# Tuning a minibinder for a HigB family toxin

The target is a type II toxin-antitoxin system HigB family toxin from Sphaerotilaceae.

Target sequence: MNVVSQTRLRLFWTTHPTAKGSLANWYRTVSHARWTCFADVRKTYNSADLVGNFVVFNIGDYFRVVVDIAYATRHVYIKHVFTHPEYERWNP

Starting binder: QSARERDEERVAAQLAEALLKRIGEGLPVGIDDMEDDELAAVLLAAVESKASDEQVERFATEALAHFERRGVDSPKLRRARRALERRRAQ

The two are predicted to dock like this:
């Protein structure tokens, strides 16, 4: 998938250094993935959730990545990167 | 310019501010693993920011040295260089 962009991940891990390893691994995994539907996403990340039109990934116990996926163009747009408390405020 | 391009420019500006803050605190900025277009966008945002001339020059020195080592020349890097020259002339 074409992930747009690592800059939002870097912004997050600049202030949350403990997130860097897991988020960098997520970015690498998704960059090499070939998802055509949400079922394919769940084969890669079985805990991924649909929340409205967004896909939410659980990155360890404490971090969440919220994306918009355009399957036809193979794009993954990073919308938010959250700690668990930030995610709960965004999606109570 | 598309809504997605504007969003990416906003994120680059936020990252520039975070990295300039780290420089002001005497911390490493960690740019070595940045993609060329990412670093060029962040450099342009840093040069156009309201950060101190000292912080901007420290970041620009490190970013330009990185591009020199890689032999990079791009339209966005050239824009960042021109913006830096304009800032230095003020």
């Amino acid at each position: 998938m074409n992930v747009v962009s690592q800059t939002r991940l870097r912004l997050f891990w600049t202030t949350h250094p403990t997130a860097k390893g897991s988020l960098a691994n997520w970015y690498r995994t998704v960059s090499h993935a070939r998802w055509t539907c949400f079922a394919d996403v769940r084969k890669t990340y079985n805990s991924a959730d649909l929340v409205g039109n967004f896909v939410v990934f659980n990155i360890g116990d404490y971090f969440r990545v919220v994306v918009d996926i355009a399957y036809a163009t193979r794009h993954v747009y990073i919308k938010h990167v959250f700690t668990h408390p930030e995610y709960e405020r965004w999606n109570p | 310019q598309s809504a997605r391009e504007r969003d990416e420019e906003r994120v680059a500006a936020q990252l520039a501010e975070a990295l300039l803050k780290r420089i002001g605190e005497g911390l490493p900025v960690g740019i070595d693993d940045m993609e060329d277009d990412e670093l060029a966008a962040v450099l342009l945002a840093a040069v156009e920011s309201k950060a101190s001339d000292e912080q901007v020059e420290r970041f620009a020195t490190e970013a330009l040295a990185h591009f020199e080592r890689r032999g990079v020349d791009s339209p966005k890097l050239r824009r960042a260089r021109r913006a830096l020259e304009r800032r230095r002339a003020q």

Every effect described here is judged from a predicted structure, so structures and outcomes alike are computed rather than measured.

## Step 1: Asp33Glu

Problem: In the binder's loop, Asp33 forms salt bridges with target Arg10 and Lys20, plus a backbone hydrogen bond to Arg10. What does Asp33Glu do?

Solution: The change is predicted to be beneficial, and this variant becomes the template, the best design so far and the basis for further changes. Glu33 keeps the same contacts, while binder Glu38 loses a hydrogen bond to the backbone of target Thr7. The contacts do not explain the gain, though the longer acid may reach its positive partners more comfortably.

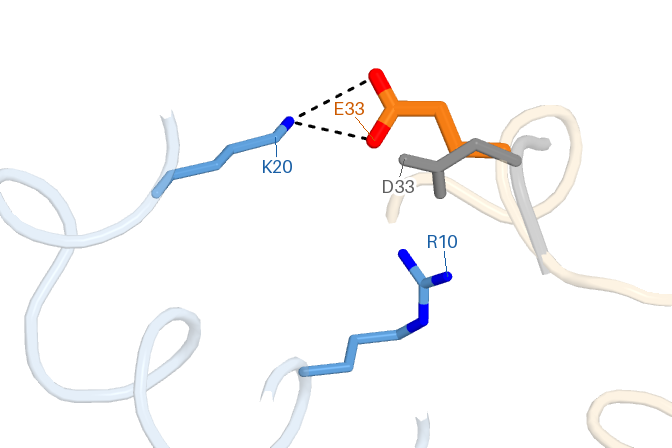
Asp33Glu beside target Arg10 and Lys20, with the old side chain in gray, the new one in orange and target residues in blue. Dashes in these pictures mark polar contacts in a single prediction; the text follows the consensus of the predictions, so the two can differ.

## Step 2: Glu33Tyr

Problem: Binder Glu33 now pairs with target Arg10 and Lys20. How does the aromatic replacement Glu33Tyr fare?

Solution: It is predicted to be strongly deleterious, so Glu33 stays. The binder can no longer be placed reliably on the target. A ring can stack against arginine, but that probably cannot make up for the lost negative charge.

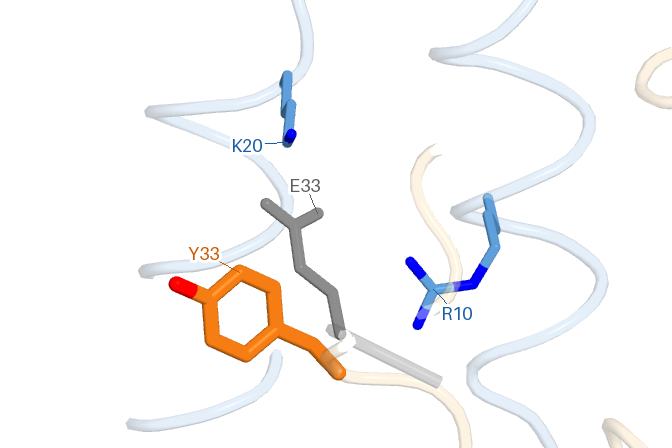
Glu33Tyr laid onto the template's pose, with target Arg10 and Lys20.

## Step 3: Gln14Trp

Problem: Gln14, in the binder's first helix, rests against target Leu11. What follows from Gln14Trp, which offers that leucine a large ring?

Solution: A strongly deleterious effect is predicted, and the template keeps Gln14. The modelled complex has no dependable arrangement. Tryptophan often suits a leucine neighbor, but here it may be too bulky.

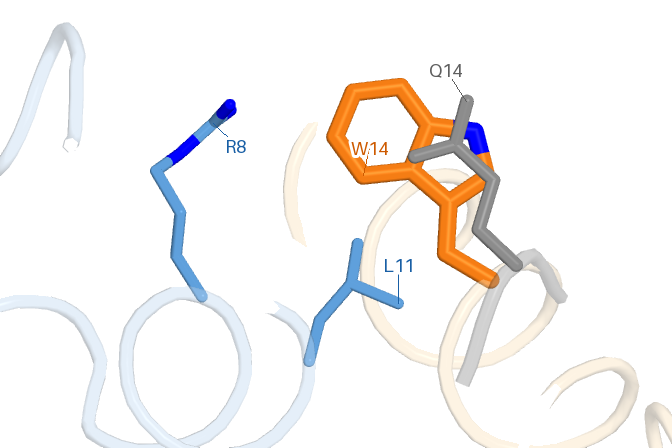
Gln14Trp laid onto the template's pose, with target Arg8 and Leu11.

## Step 4: Glu33Met

Problem: Glu33Met puts a flexible, uncharged chain where the binder's loop bridges to target Arg10 and Lys20. What is the effect?

Solution: This change is predicted to be highly deleterious and is dropped. The binder's position becomes uncertain. Methionine has roughly the reach of glutamate, which suggests that length is of little use here without the charge.

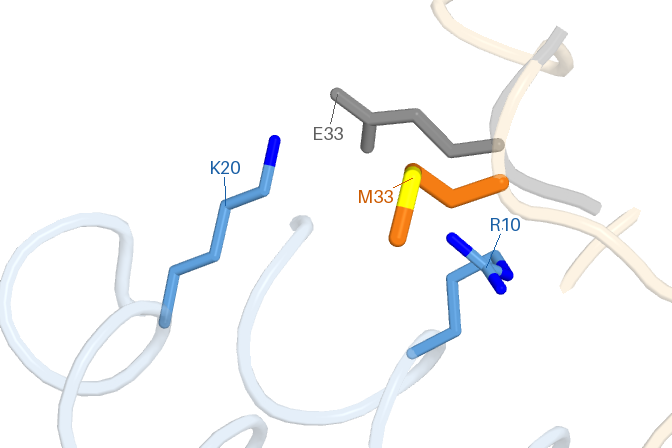
Glu33Met laid onto the template's pose, with target Arg10 and Lys20.

## Step 5: Gln14Glu

Problem: Binder Gln14 lies against target Leu11. What happens when Gln14Glu keeps its shape but adds a negative charge?

Solution: The prediction is strongly deleterious, and the template stands. The binder adopts a different pose, in which Glu14 forms a salt bridge with target Lys79. The charge may be poorly suited to a spot beside leucine, and a new salt bridge need not mean a better interface.

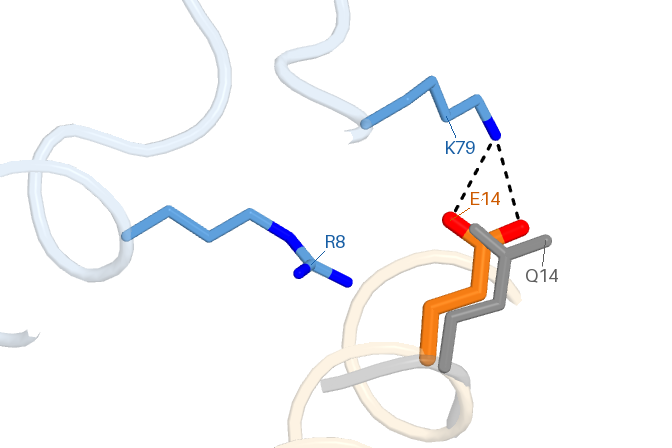
Gln14Glu with the old binder laid onto the new pose, showing target Arg8 and Lys79.

## Step 6: Leu19Val

Problem: Leu19, in the binder's first helix, only grazes target Thr14. What comes of shortening it with Leu19Val?

Solution: Leu19Val is predicted to be strongly deleterious and is set aside. No trustworthy placement emerges. So faint a target contact does not explain the loss; the leucine may instead support the binder's own fold, and valine is also less at home in a helix.

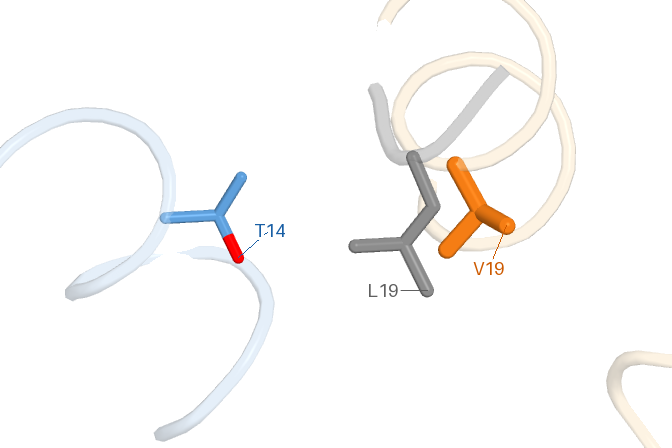
Leu19Val near target Thr14.

## Step 7: Leu19Asn

Problem: Leu19Asn makes the same binder position polar, where leucine just brushes target Thr14. How does the design respond?

Solution: The effect is predicted to be highly deleterious, so leucine remains. Asn19 makes no consistent contact with the target. Together with the valine result, this suggests that a full-sized hydrophobic side chain helps hold the binder in shape.

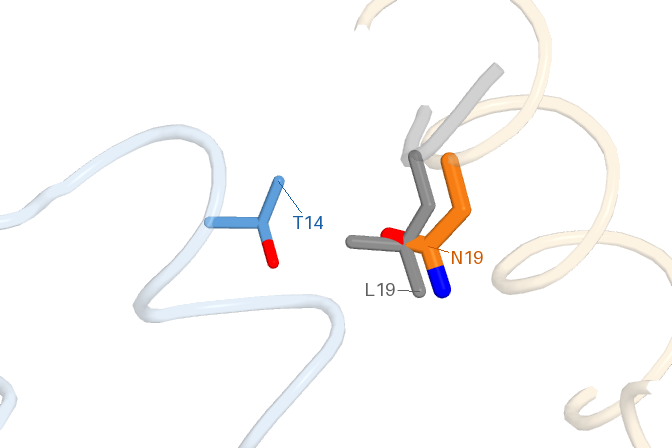
Leu19Asn near target Thr14.

## Step 8: Leu15Ala

Problem: From the binder's first helix, Leu15 nestles against target Thr7, Arg10 and Leu11. What does trimming it with Leu15Ala do?

Solution: The trim is predicted to be strongly deleterious and is not kept. The model cannot settle on where the binder sits. Alanine's methyl group is probably too small to cover the nonpolar surface these target residues offer.

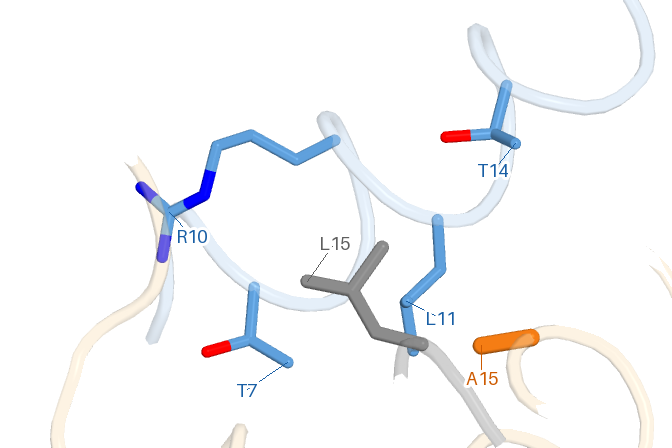
Leu15Ala with target Thr7, Arg10, Leu11 and Thr14.

## Step 9: Glu38Asp

Problem: Glu38, in the binder's second helix, lies against target Thr7 and Arg10, with a hydrogen bond to the first and a salt bridge to the second. How does Glu38Asp compare?

Solution: The shorter acid is predicted to be deleterious, and Glu38 stays. Asp38 retains the hydrogen bond to target Thr7 but loses the packing and the salt bridge. It appears to lack the reach to serve both target residues.

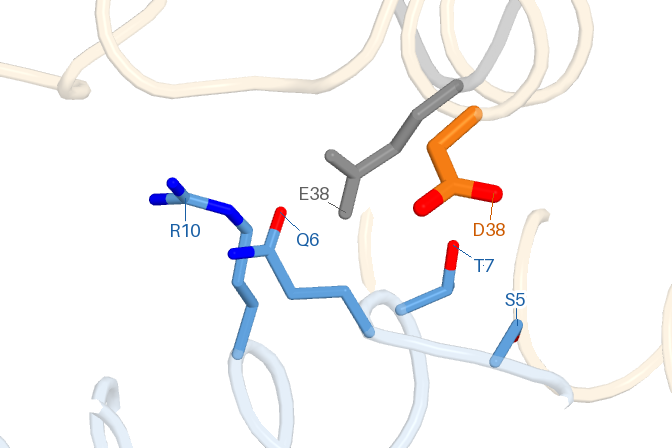
Glu38Asp with target Ser5, Gln6, Thr7 and Arg10.

## Step 10: Glu38Arg

Problem: Glu38Arg reverses the charge of the binder residue that contacts target Thr7 and Arg10. What is the result?

Solution: A highly deleterious effect is predicted, leaving the template as it is. The complex has no reliable geometry. The likely cause is that attraction to target Arg10 gives way to repulsion.

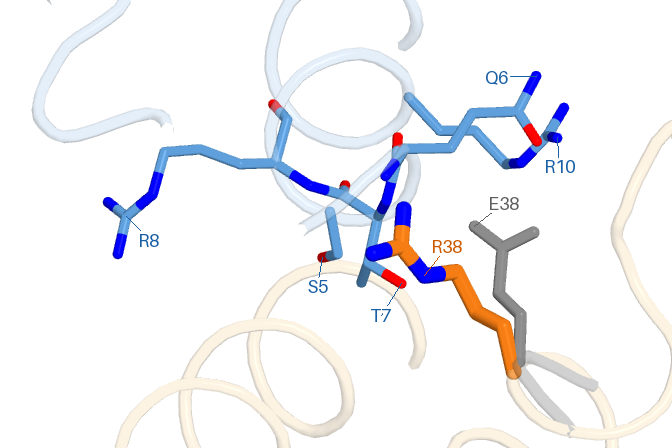
Glu38Arg laid onto the template's pose, with target Ser5, Gln6, Thr7, Arg8 and Arg10.

## Step 11: Gln14Tyr

Problem: Gln14Tyr gives the binder a ring with a polar tip where glutamine meets target Leu11. How does it fare?

Solution: The change is predicted to be strongly deleterious and is discarded. The binder's placement is unresolved. With tryptophan and glutamate also doing poorly, this position seems to favor a side chain that is both slender and uncharged.

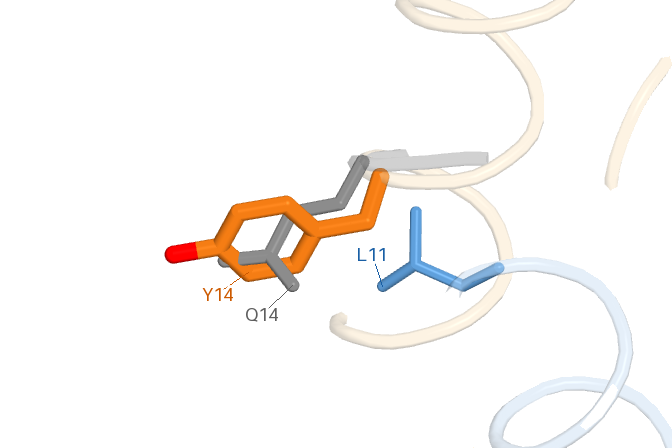
Gln14Tyr laid onto the template's pose, with target Leu11.

## Step 12: Glu35His

Problem: Glu35, in the binder's loop, makes only a glancing contact with target Gln6. What does Glu35His bring?

Solution: Histidine is predicted to be deleterious, so the template keeps Glu35. His35 does form a hydrogen bond with target Gln6, so the contacts do not account for the decline. Losing a negative charge near a positive patch of the target may outweigh the new bond.

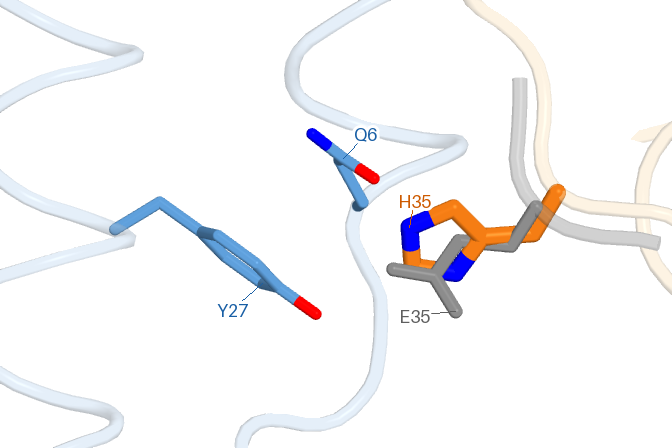
Glu35His with target Gln6 and Tyr27.

## Step 13: Glu38Gln

Problem: Binder Glu38 hydrogen bonds to target Thr7 and forms a salt bridge with target Arg10. What happens when Glu38Gln turns its acid into an amide?

Solution: The prediction is strongly deleterious, and the change is dropped. No dependable binding arrangement is found. Glutamine preserves the length and can still hydrogen bond, so the missing charge is the probable cause.

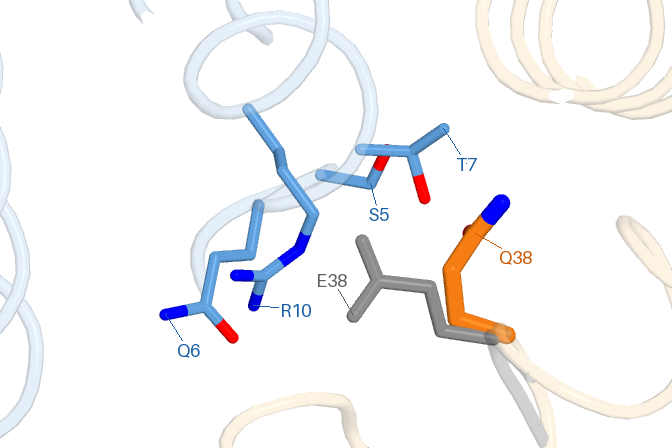
Glu38Gln laid onto the template's pose, with target Ser5, Gln6, Thr7 and Arg10.

## Step 14: Glu38Leu

Problem: Besides its polar bonds, binder Glu38 presses against target Thr7 and Arg10. What is the effect of the hydrophobic Glu38Leu?

Solution: Leucine is predicted to be highly deleterious, and glutamate remains. The binder's position is again in doubt. Of the replacements here, only aspartate keeps the charge and it costs least, suggesting that charge matters most and length next.

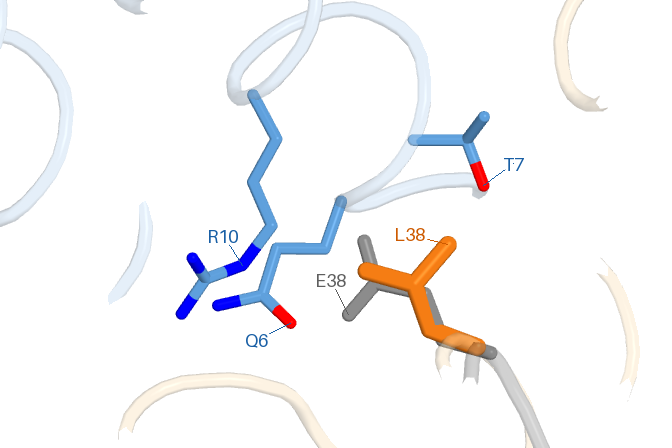
Glu38Leu with target Gln6, Thr7 and Arg10.

## Step 15: Met34Ala

Problem: Met34, in the binder's loop, leans on target Arg10. What does Met34Ala do?

Solution: This change is predicted to be strongly deleterious and is not carried forward. The model gives no firm placement. Methionine probably cushions the arginine's hydrocarbon stem, and may steady the loop, in a way alanine cannot.

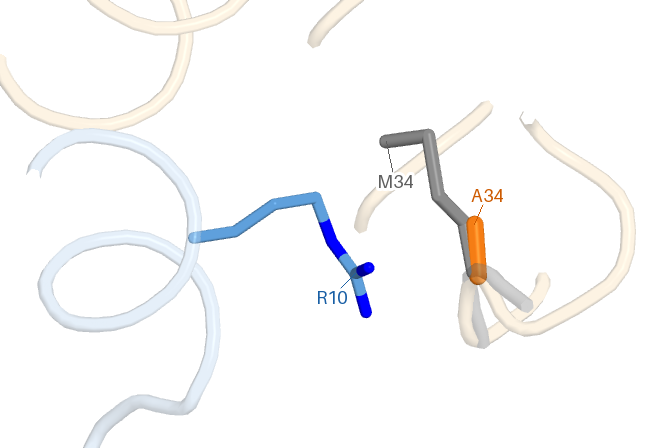
Met34Ala beside target Arg10.

## Step 16: Glu35Asp

Problem: Glu35Asp shortens the binder's loop acid that skims target Gln6. How does the design respond?

Solution: The change is predicted to be neutral, and the template retains Glu35. Asp35 touches target Gln6 just as lightly. Set beside the histidine result, this suggests that negative charge counts for more than exact length here.

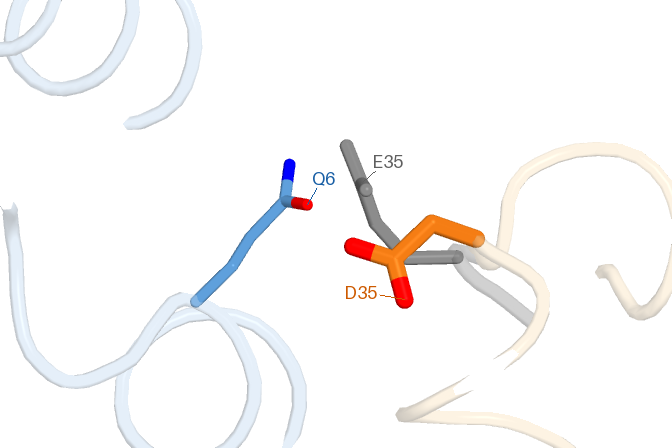
Glu35Asp near target Gln6.

## Step 17: Ala18Leu

Problem: Ala18, in the binder's first helix, scarcely reaches target Leu11 and Thr14. What follows from enlarging it with Ala18Leu?

Solution: Ala18Leu is predicted to be beneficial and joins Asp33Glu in the new template. Leu18 sits against target Thr14 and Thr15, although binder Glu38 loses its hydrogen bond to target Thr7. Leucine probably fills space that alanine leaves open, extending nonpolar contact along the target's helix.

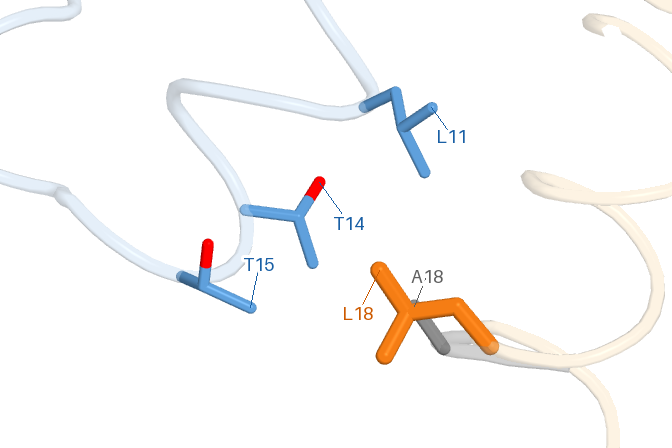
Ala18Leu with target Leu11, Thr14 and Thr15.

## Step 18: Leu15Phe

Problem: Binder Leu15 fits against target Thr7, Arg10 and Leu11. How does the larger Leu15Phe compare?

Solution: A strongly deleterious effect is predicted, so Leu15 stays. Phe15 meets the same target residues. Binder Glu38 regains its hydrogen bond to target Thr7, while binder Glu35 loses one that it makes to target Tyr27 in the current template. These shifts hardly explain so large a loss, but given the alanine result, the site seems sized for leucine.

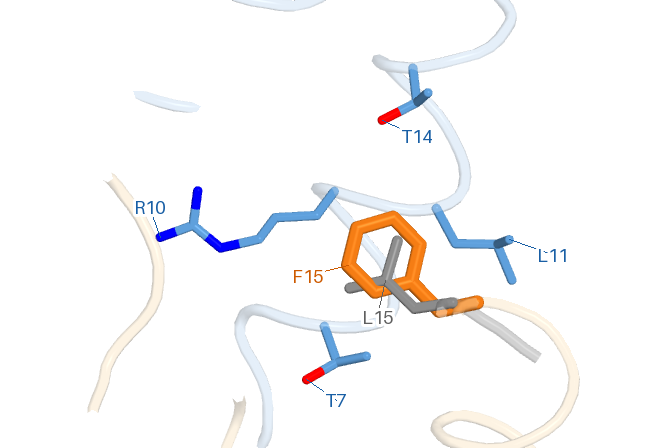
Leu15Phe with target Thr7, Arg10, Leu11 and Thr14.

## Step 19: Glu33Trp

Problem: In the current template, binder Glu33 has a backbone hydrogen bond to target Arg10 and a salt bridge with target Lys20. What does Glu33Trp do?

Solution: It is predicted to be highly deleterious and is not adopted. The binder cannot be positioned with any certainty. As with tyrosine and methionine, removing the negative charge is the likeliest reason.

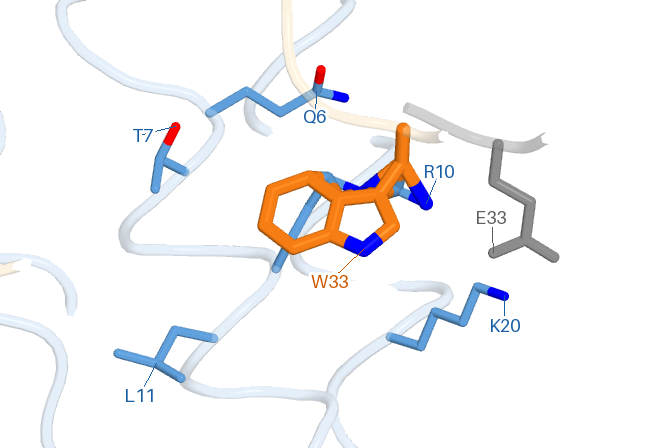
Glu33Trp with target Gln6, Thr7, Arg10, Leu11 and Lys20.

## What the target wants from a binder

The best design carries Ala18Leu and Asp33Glu. It is predicted to be far better than the starting binder, and its interface is modelled with confidence.

Final binder: QSARERDEERVAAQLAELLLKRIGEGLPVGIDEMEDDELAAVLLAAVESKASDEQVERFATEALAHFERRGVDSPKLRRARRALERRRAQ

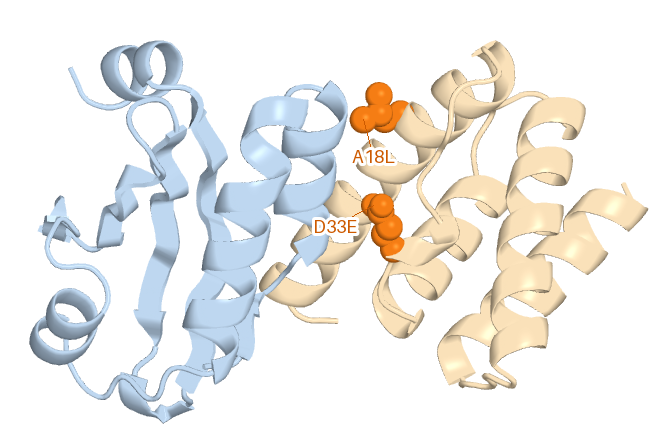
The whole final complex, with the target in pale blue, the binder in pale orange and the side chains that differ from the start as orange spheres.

The predictions favor acids around target Arg10 and Lys20. Glutamate does best at binder position 33, which pairs with Lys20, and at 38, which pairs with Arg10. Either acid serves at binder position 35 in the template where both are compared.

They also favor well-fitted nonpolar contact along the target's helix. Binder Leu15 covers target Thr7, Arg10 and Leu11, binder Leu18 meets target Thr14 and Thr15, and binder Met34 rests on target Arg10. Glutamine is preferred at binder position 14, and leucine at 19, perhaps for the binder's fold.

Other modelled contacts go untested: binder Arg4 with target Tyr77, binder Asp7 and Val11 with target Arg8, binder Glu8 with target Val4 and Ser5, and binder Arg22 with target Thr14.

The predictions argue against removing the negative charge at binder positions 33, 35 or 38, placing an acid or an aromatic ring at 14, placing phenylalanine at 15, and shrinking Leu15, Leu19 or Met34.